Side-chain swaps in an antibody Fv against an Escherichia helix-turn-helix protein

The target, an Escherichia helix-turn-helix domain-containing protein or one domain of it: MKFVTVLLPEYNIEVCLPIKINLTVAEMVILELLLQGKDVSEIATYRQKSPKTISSQKLQLYKKLGIKNDILFWREVILRYNIMISCLPKANITNNIF

The starting antibody Fv: VH: QVQLQESGPGLVKPSETLSLTCTVSGFIISRLDFHWVRQAPGKGLEWLGVINNDGTTHYNTPFTSRLTISVDTSKNQFSLKLSSVTAADTAVYYCARENILAFGHWGQGTLVTVSS VL: EIVLTQSPDFQSVTPKEKVTITCRASQSVDDSLHWYQQKPDQSPKLLIKHITIRESGIPSRFSGSGSGTDFTLTINSLEAEDAATYYCQQSDEYPWTFGQGTKLEIK

This is the structural model for those sequences.
């Protein structure tokens, strides 16, 4: 089993998605960027590839994961794949803010 | 935050076994792939090996007969044992966490000197 | 085993100039090529993963490019704090390997 792990600093969390299906490195990188909330255009810029290439790779990833479309992405990640969420402790963060 | 800290003796005699521990805090060790990397003084980085989250290991070719990487989940620790050391094994030793084939988190490193 | 050869080994550079460091692999490493920065007496720090993807917190003046066997790390406007040794690393096949390093100094 492989874990795709992403830090979401705006929420001070780390998310960890367990994957039993064999994904290519390119597919795992696309999944990581999607979990960060990036869209096809942002991913294309990051990867220095055309948006058409990224869309094709995303469609292949979705087929392997059984995800029908973008609207259903997070539903499937949460419910089918049981994404795990960990709150990150900070030495200087206090409950003073709330 | 995930933090990595190497610990162990700074001085080891030739022919003995170098033994180091990497202590991990802030995450469950059984979900992570951990590597050991070393750097001789004034030299470059050398990958030593990995223990994957499923317990499988891979070692760099020169070390296959001398290197053991293991995990103790009860202590949240990874260990390195390198047998039959010589002066050529003097280096700073790092533990590092892998995420999707890259090392995003590194320990501070610990210098091990092999000397009589 | 895959050998990574960096060029140059050493470069003395004026602040605000563009710096280019190359890494050549002895065989294709696909997208599994990464760049690290190491300052004296510090641990390596991941800059760029998978050829082009900047790690969180890395300044935008750092960028990566390349494919197959030929890869480049670019620092678009060098700052004094960028004086360090830079390493490429491949993770396409075991054993994982690093380039020999490129030391950058400020003139």
């Amino acid at each position: 089993m492989k874990f795709v792990t992403v830090l979401l600093p705006e929420y001070n969390i780390e998310v960890c998605l367990p994957i039993k299906i064999n994904l290519t490195v390119a597919e795992m990188v696309i999944l990581e960027l999607l979990l960060q909330g990036k869209d096809v255009s942002e991913i294309a810029t990051y990867r220095q590839k055309s948006p058409k290439t990224i869309s094709s790779q995303k469609l292949q990833l979705y087929k392997k994961l059984g995800i029908k479309n973008d609207i259903l992405f997070w539903r499937e990640v949460i419910l089918r794949y049981n994404i795990m969420i960990s709150c990150l402790p900070k030495a200087n963060i206090t409950n003073n803010i709330f | 935050q995930v933090q990595l800290q190497e610990s162990g003796p700074g001085l080891v005699k030739p022919s003995e076994t170098l033994s180091l521990t990497c202590t991990v805090s802030g995450f469950i060790i059984s979900r992570l792939d951990f590597h050991w990397v070393r750097q001789a003084p004034g030299k470059g980085l050398e990958w030593l090996g990995v223990i994957n989250n499923d317990g499988t290991t891979h070692y760099n070719t020169p070390f296959t007969s001398r290197l053991t990487i293991s995990v103790d989940t009860s202590k949240n620790q990874f260990s390195l044992k390198l047998s039959s050391v010589t002066a050529a094994d003097t280096a700073v030793y790092y533990c590092a966490r892998e995420n999707i084939l890259a090392f995003g988190h590194w320990g501070q490193g610990t210098l091990v000197t092999v000397s009589s | 085993e895959i050998v990574l050869t960096q060029s140059p080994d050493f470069q003395s550079v004026t602040p605000k100039e563009k710096v280019t460091i190359t890494c050549r692999a002895s065989q294709s490493v696909d997208d599994s090529l990464h760049w690290y920065q190491q300052k004296p007496d510090q641990s390596p720090k991941l800059l760029i993963k998978h050829i082009t993807i900047r790690e969180s917190g890395i300044p935008s003046r750092f960028s990566g490019s390349g494919s197959g066997t030929d890869f480049t790390l670019t620092i678009n406007s060098l700052e004094a704090e960028d004086a360090a040794t830079y390493y490429c690393q491949q993770s396409d096949e075991y054993p994982w390997t690093f380039g020999q390093g490129t030391k950058l100094e400020i003139k």

In the starting model, the heavy chain meets target strand residues Phe3, Thr5, Glu14 and Met84, and reaches helical Val25, Met28 and Glu32. The light chain lies against the target's helices, around Val29, Leu33, Tyr46 and Arg47. Binder residues are marked heavy or light and numbered sequentially along each chain. All structures and binding effects here are computed, not measured.

1. What happens when heavy R31I replaces a charged CDR-H1 side chain with a hydrophobic one? Result: The swap is expected to enhance affinity, and this design becomes the reference. Arginine touches target Phe3 and Met84; isoleucine keeps only Phe3, while heavy Ile100 gains target Val29. Shedding a long, positive side chain may suit this nonpolar patch.

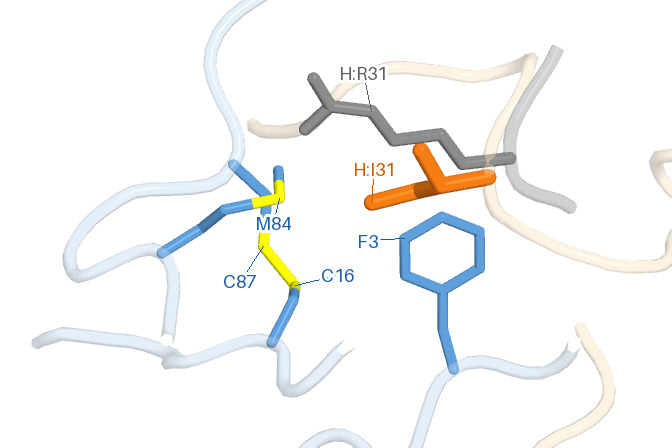
Heavy R31I near target Phe3 and Met84, with the old side chain gray, the new one orange and target residues blue. In every panel, a dashed line is a polar contact in that particular model; the discussion ignores those that don't recur across predictions.

2. How does heavy I28V/N53I, spanning CDR-H1 and CDR-H2, compare? Result: It is expected to be a much weaker binder, and the reference stays. The variant cannot be placed reliably. In the reference, heavy Ile28 has no steady partner, whereas heavy Asn53 hydrogen-bonds to the backbone of target Met1. An isoleucine side chain cannot make that bond, a plausible cost, though neither swap is isolated.

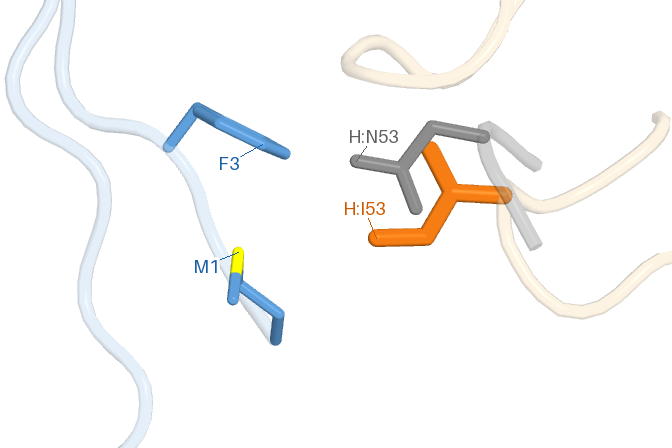
Heavy N53I beside target Met1 and Phe3.

3. What about heavy N53Y/R97N, in CDR-H2 and CDR-H3? Result: The pair is expected to reduce affinity sharply, and no dependable pose emerges. In the reference, heavy Arg97 forms a salt bridge with target Glu14 and a hydrogen bond with Thr5. Short, neutral asparagine cannot supply the bridge, and tyrosine may disturb the bond to target Met1. Either could matter.

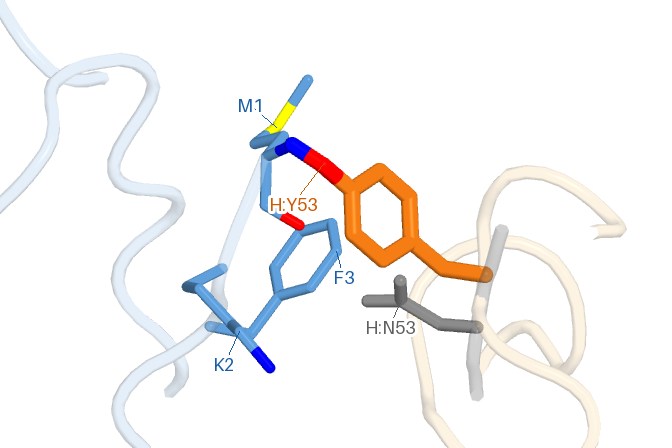
Heavy N53Y beside target Met1, Lys2 and Phe3.

4. How does CDR-H1 respond to two aspartates, heavy I28D/I31D? Result: A much weaker binder is expected, with an uncertain binding position. Heavy Ile31 rests on target Phe3 in the reference, while heavy Ile28 makes no lasting contact. Two new charges near a largely nonpolar surface may be costly to strip of water.

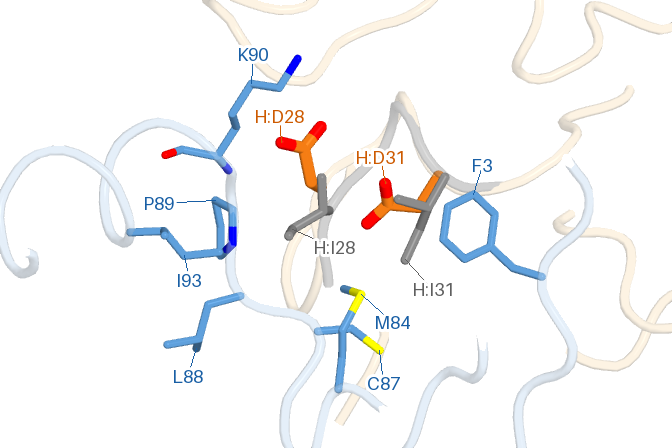
Heavy I28D/I31D laid onto the reference pose, near target Phe3, Met84 and Leu88.

5. Where does heavy I28F/R97T, in CDR-H1 and CDR-H3, lead? Result: It is expected to reduce affinity. Neither new side chain holds a steady contact, so arginine's links to target Glu14 and Thr5 disappear. Heavy Asn99 also loses a hydrogen bond to target Thr5, and heavy Ile100 loses Val29. Together with step 3, this suggests the arginine matters, although it is never swapped alone.

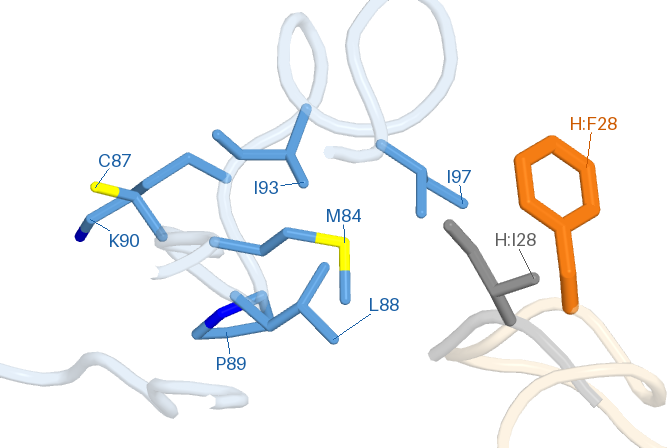
Heavy I28F with target Cys87, Leu88 and Pro89.

6. What if neighbours in CDR-H3 change together, as heavy N99H/I100P? Result: Affinity is expected to fall steeply, and the complex cannot be modelled with confidence. In the reference, heavy Asn99 hydrogen-bonds to the backbone and side chain of target Thr5, and heavy Ile100 nestles against target Met28, Val29 and Glu32. Histidine alters the bonding geometry and proline constrains the backbone, so either might disrupt the loop.

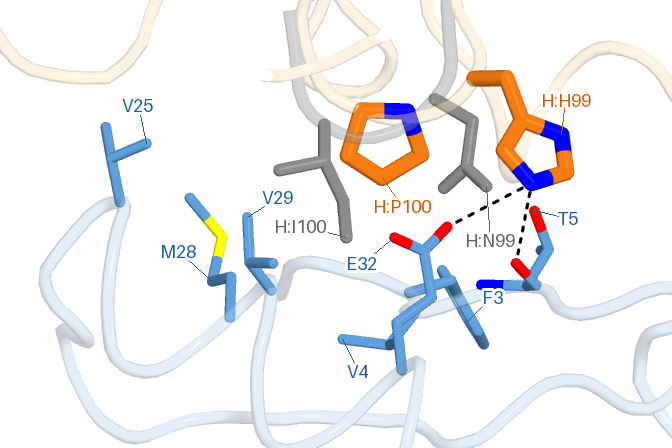
Heavy N99H/I100P near target Thr5, Met28, Val29 and Glu32.

7. What comes of moving a negative charge along CDR-H1 with heavy I31E/D33N? Result: This is expected to be a stronger binder, and both swaps enter the reference. Heavy Glu31 lies against target Phe3 and Met84, perhaps through its methylene groups, and heavy Leu32 gains target Thr5. Heavy Asn33 gives up aspartate's salt bridge to target Lys2, so that bridge appears dispensable. Neither swap can take sole credit.

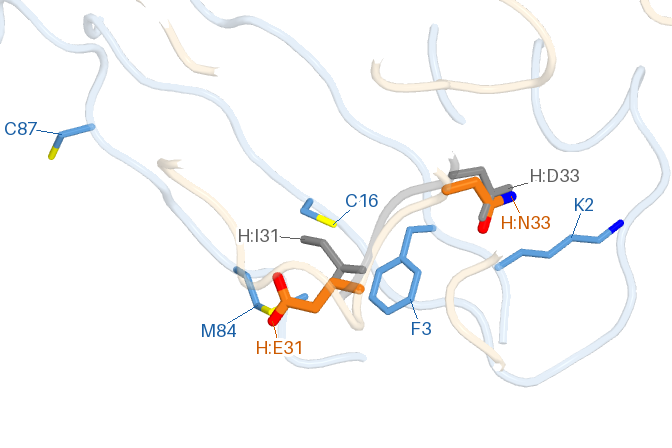
Heavy I31E/D33N near target Lys2, Phe3 and Met84.

8. How does heavy I100M/light T52A, in CDR-H3 and CDR-L2, fare? Result: It is expected to reduce affinity greatly, leaving no trustworthy pose. In the reference, heavy Ile100 fits against target Val4, Met28, Val29 and Glu32, while light Thr52 bonds to the backbone of target Tyr46 and touches Gln48. Methionine lacks isoleucine's branch and alanine lacks threonine's hydroxyl; either loss could contribute.

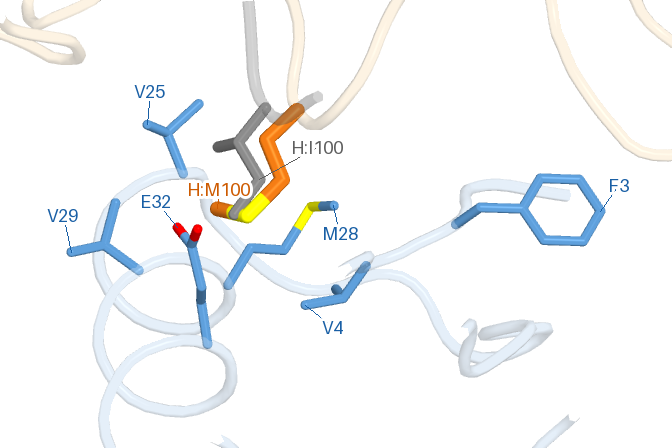
Heavy I100M among target Val4, Met28, Val29 and Glu32.

9. What does a lysine in CDR-H3, heavy N99K, do alone? Result: The variant is expected to be a far weaker binder. Its placement is unresolved, but a long amine probably cannot reproduce the compact amide's hydrogen bonds to target Thr5.

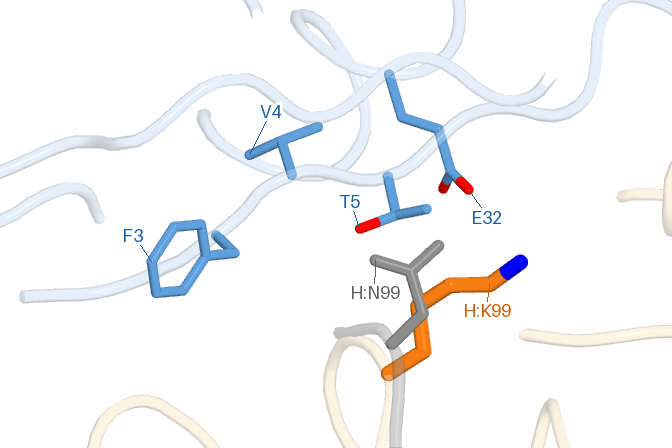
Heavy N99K near target Thr5 and Glu32.

10. What follows when heavy E31N removes a CDR-H1 charge? Result: Affinity is expected to stay about the same, and the reference keeps glutamate. Asparagine retains the contact with target Phe3 but drops Met84, suggesting that neither the negative charge nor that second contact is essential here.

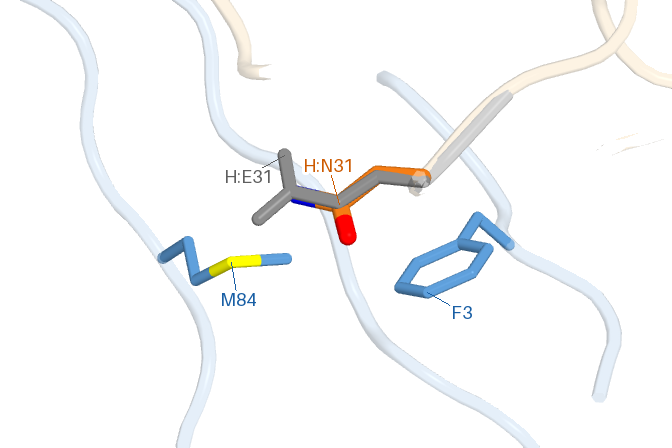
Heavy E31N beside target Phe3 and Met84.

11. What about light K49H/I53D, in the framework and CDR-L2? Result: A large loss of affinity is expected, with no reliable pose. In the reference, light Lys49 forms a salt bridge with target Glu32, and light Ile53 lies across target Leu33, Tyr46 and Arg47. Mostly neutral histidine would likely weaken the bridge, and aspartate would replace nonpolar packing with charge. Their shares cannot be separated.

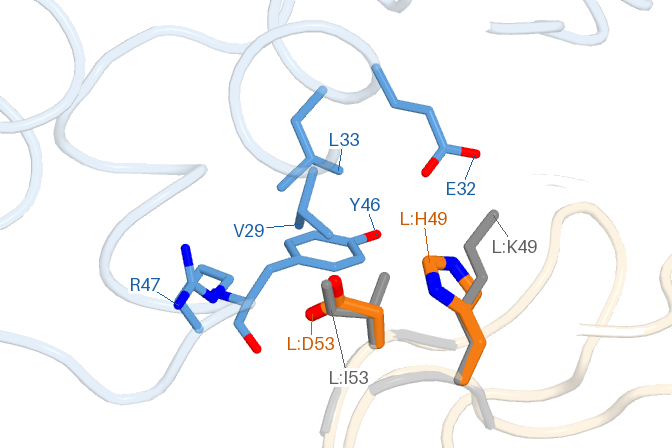
Light K49H/I53D laid onto the reference pose, near target Glu32, Leu33, Tyr46 and Arg47.

12. How does a polar swap in CDR-H3, heavy L101N, play out? Result: It is expected to enhance affinity and joins the reference. Leucine sits against target Val25, which asparagine only grazes. Heavy Asn33 gains target Phe3, while heavy Glu31 and Asn53 lose it, and heavy Leu32 leaves target Thr5. These shifts do not readily explain the gain.

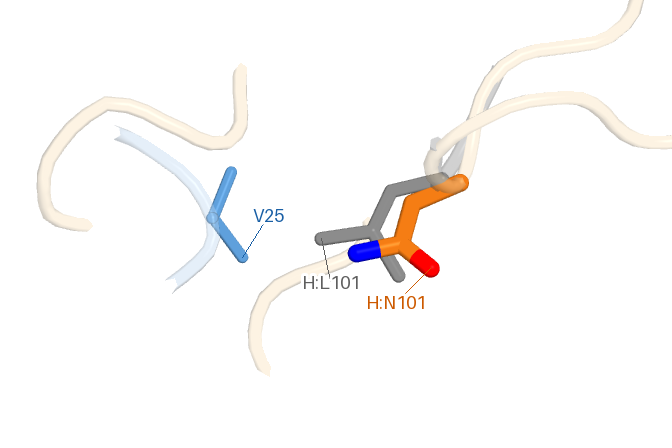
Heavy L101N beside target Val25.

13. What happens with leucine in CDR-L2, light T52L? Result: A weaker binder is expected. Leucine touches target Arg47 as well as Gln48, but threonine's hydrogen bond to the Tyr46 backbone goes, as does the backbone bond between light Gly64 and target Gln48. The extra packing apparently does not repay those losses.

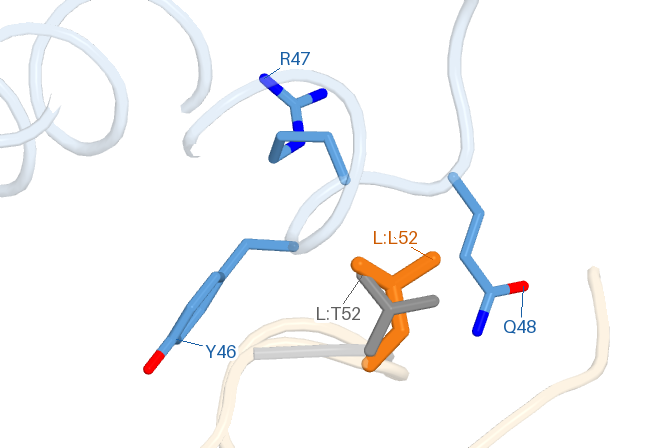
Light T52L beside target Tyr46, Arg47 and Gln48.

14. How do the conservative swaps heavy G26A/I100L, in CDR-H1 and CDR-H3, compare? Result: They are expected to reduce affinity sharply, and the pose is uncertain. In the reference, heavy Gly26 only brushes target Ser86, but its flexibility may matter. Leucine's shifted branch may also fit poorly where heavy Ile100 meets target Val4, Met28, Val29 and Glu32.

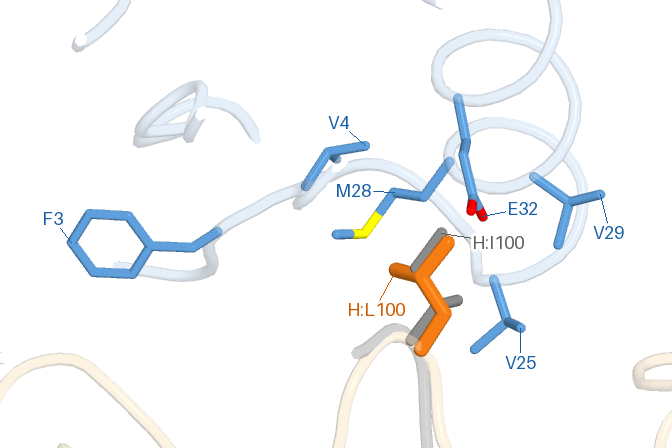
Heavy I100L among target Val4, Met28, Val29 and Glu32.

15. What does arginine bring to CDR-H3 in heavy N99R? Result: It is expected to make a much weaker binder. Arginine lies against target Thr5 and Leu7 but lacks asparagine's hydrogen bonds to Thr5 and, in this reference, Glu32. Heavy Phe27 trades target Val15, Cys16 and Met84 for Cys87, and heavy Glu31 regains target Phe3. As with histidine and lysine, a larger side chain seems unable to replace the amide.

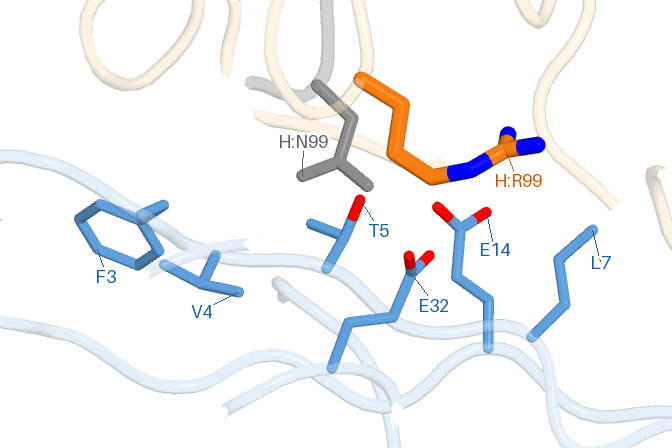
Heavy N99R near target Thr5, Leu7 and Glu32.

16. What if CDR-H2 keeps a side chain's shape but gains a charge, through heavy N53D? Result: This is expected to reduce affinity greatly. Aspartate scarcely reaches target Met1, and the backbone hydrogen bond is gone. Heavy Phe27 loses target Val15 and Met84, while target Phe3 exchanges heavy Asn33 for Glu31. The position probably needs the amide's hydrogen-bond donor, which a carboxylate lacks.

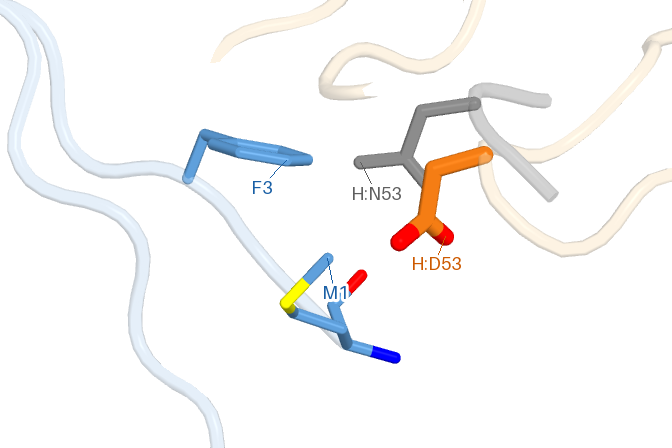
Heavy N53D beside target Met1 and Phe3.

17. How does heavy N53L/light R54G, in CDR-H2 and CDR-L2, fare? Result: It is expected to be a far weaker binder. Leucine touches target Met1 and Phe3 without the hydrogen bond, glycine loses arginine's glancing contact with target Tyr46, and heavy Phe27 leaves target Glu14, Val15 and Cys16. The missing amide fits the other swaps at heavy Asn53, though glycine may contribute.

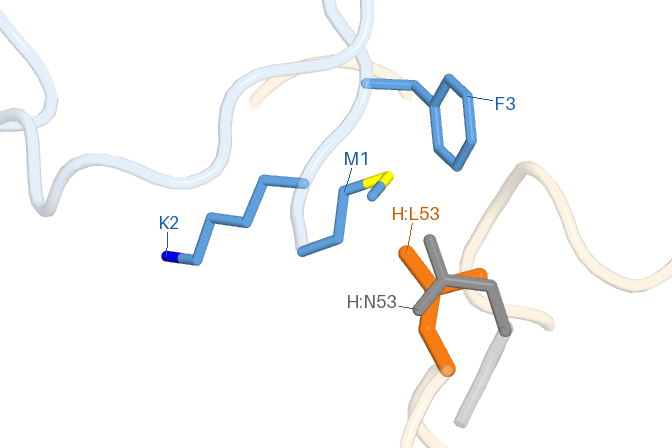
Heavy N53L beside target Met1, Lys2 and Phe3.

The best design is the reference from step 12, carrying heavy R31E/D33N/L101N, and it is expected to be a much stronger binder than the start. Its sequence is: VH: QVQLQESGPGLVKPSETLSLTCTVSGFIISELNFHWVRQAPGKGLEWLGVINNDGTTHYNTPFTSRLTISVDTSKNQFSLKLSSVTAADTAVYYCARENINAFGHWGQGTLVTVSS VL: EIVLTQSPDFQSVTPKEKVTITCRASQSVDDSLHWYQQKPDQSPKLLIKHITIRESGIPSRFSGSGSGTDFTLTINSLEAEDAATYYCQQSDEYPWTFGQGTKLEIK

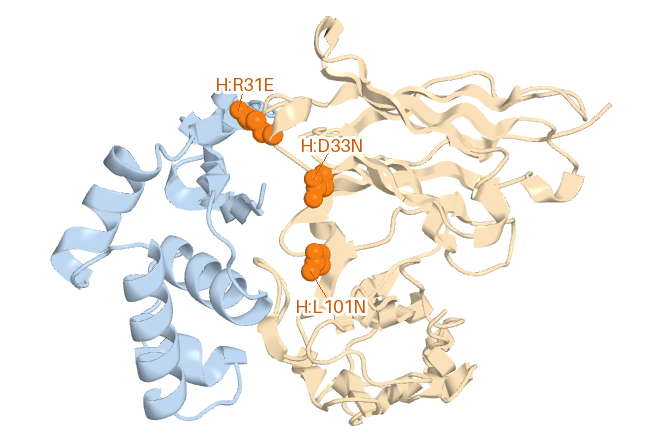
The final complex, with the target pale blue, the binder pale orange and the side chains of heavy R31E/D33N/L101N as orange spheres.

So what does this target want? The predictions favor compact, well-placed hydrogen-bonding side chains: heavy Asn53 at the target Met1 backbone, heavy Asn99 at target Thr5 and Glu32, and light Thr52 at the target Tyr46 backbone. Single swaps support each. On the less direct evidence of paired swaps, they favor positive charges at heavy Arg97 and light Lys49, opposite target Glu14 and Glu32, and branched nonpolar heavy Ile100 and light Ile53 against the helices. Aromatic heavy Phe27 covers the target strands in the confidently modelled final interface, though it is never swapped.

There is more freedom at heavy position 31, where glutamate and asparagine fare alike, and asparagine is favored over leucine at heavy 101. The predictions disfavor adding bulk or charge at heavy 53 and 99, placing aspartates at both heavy 28 and 31, and trading hydrogen bonds to the target's backbone for extra packing.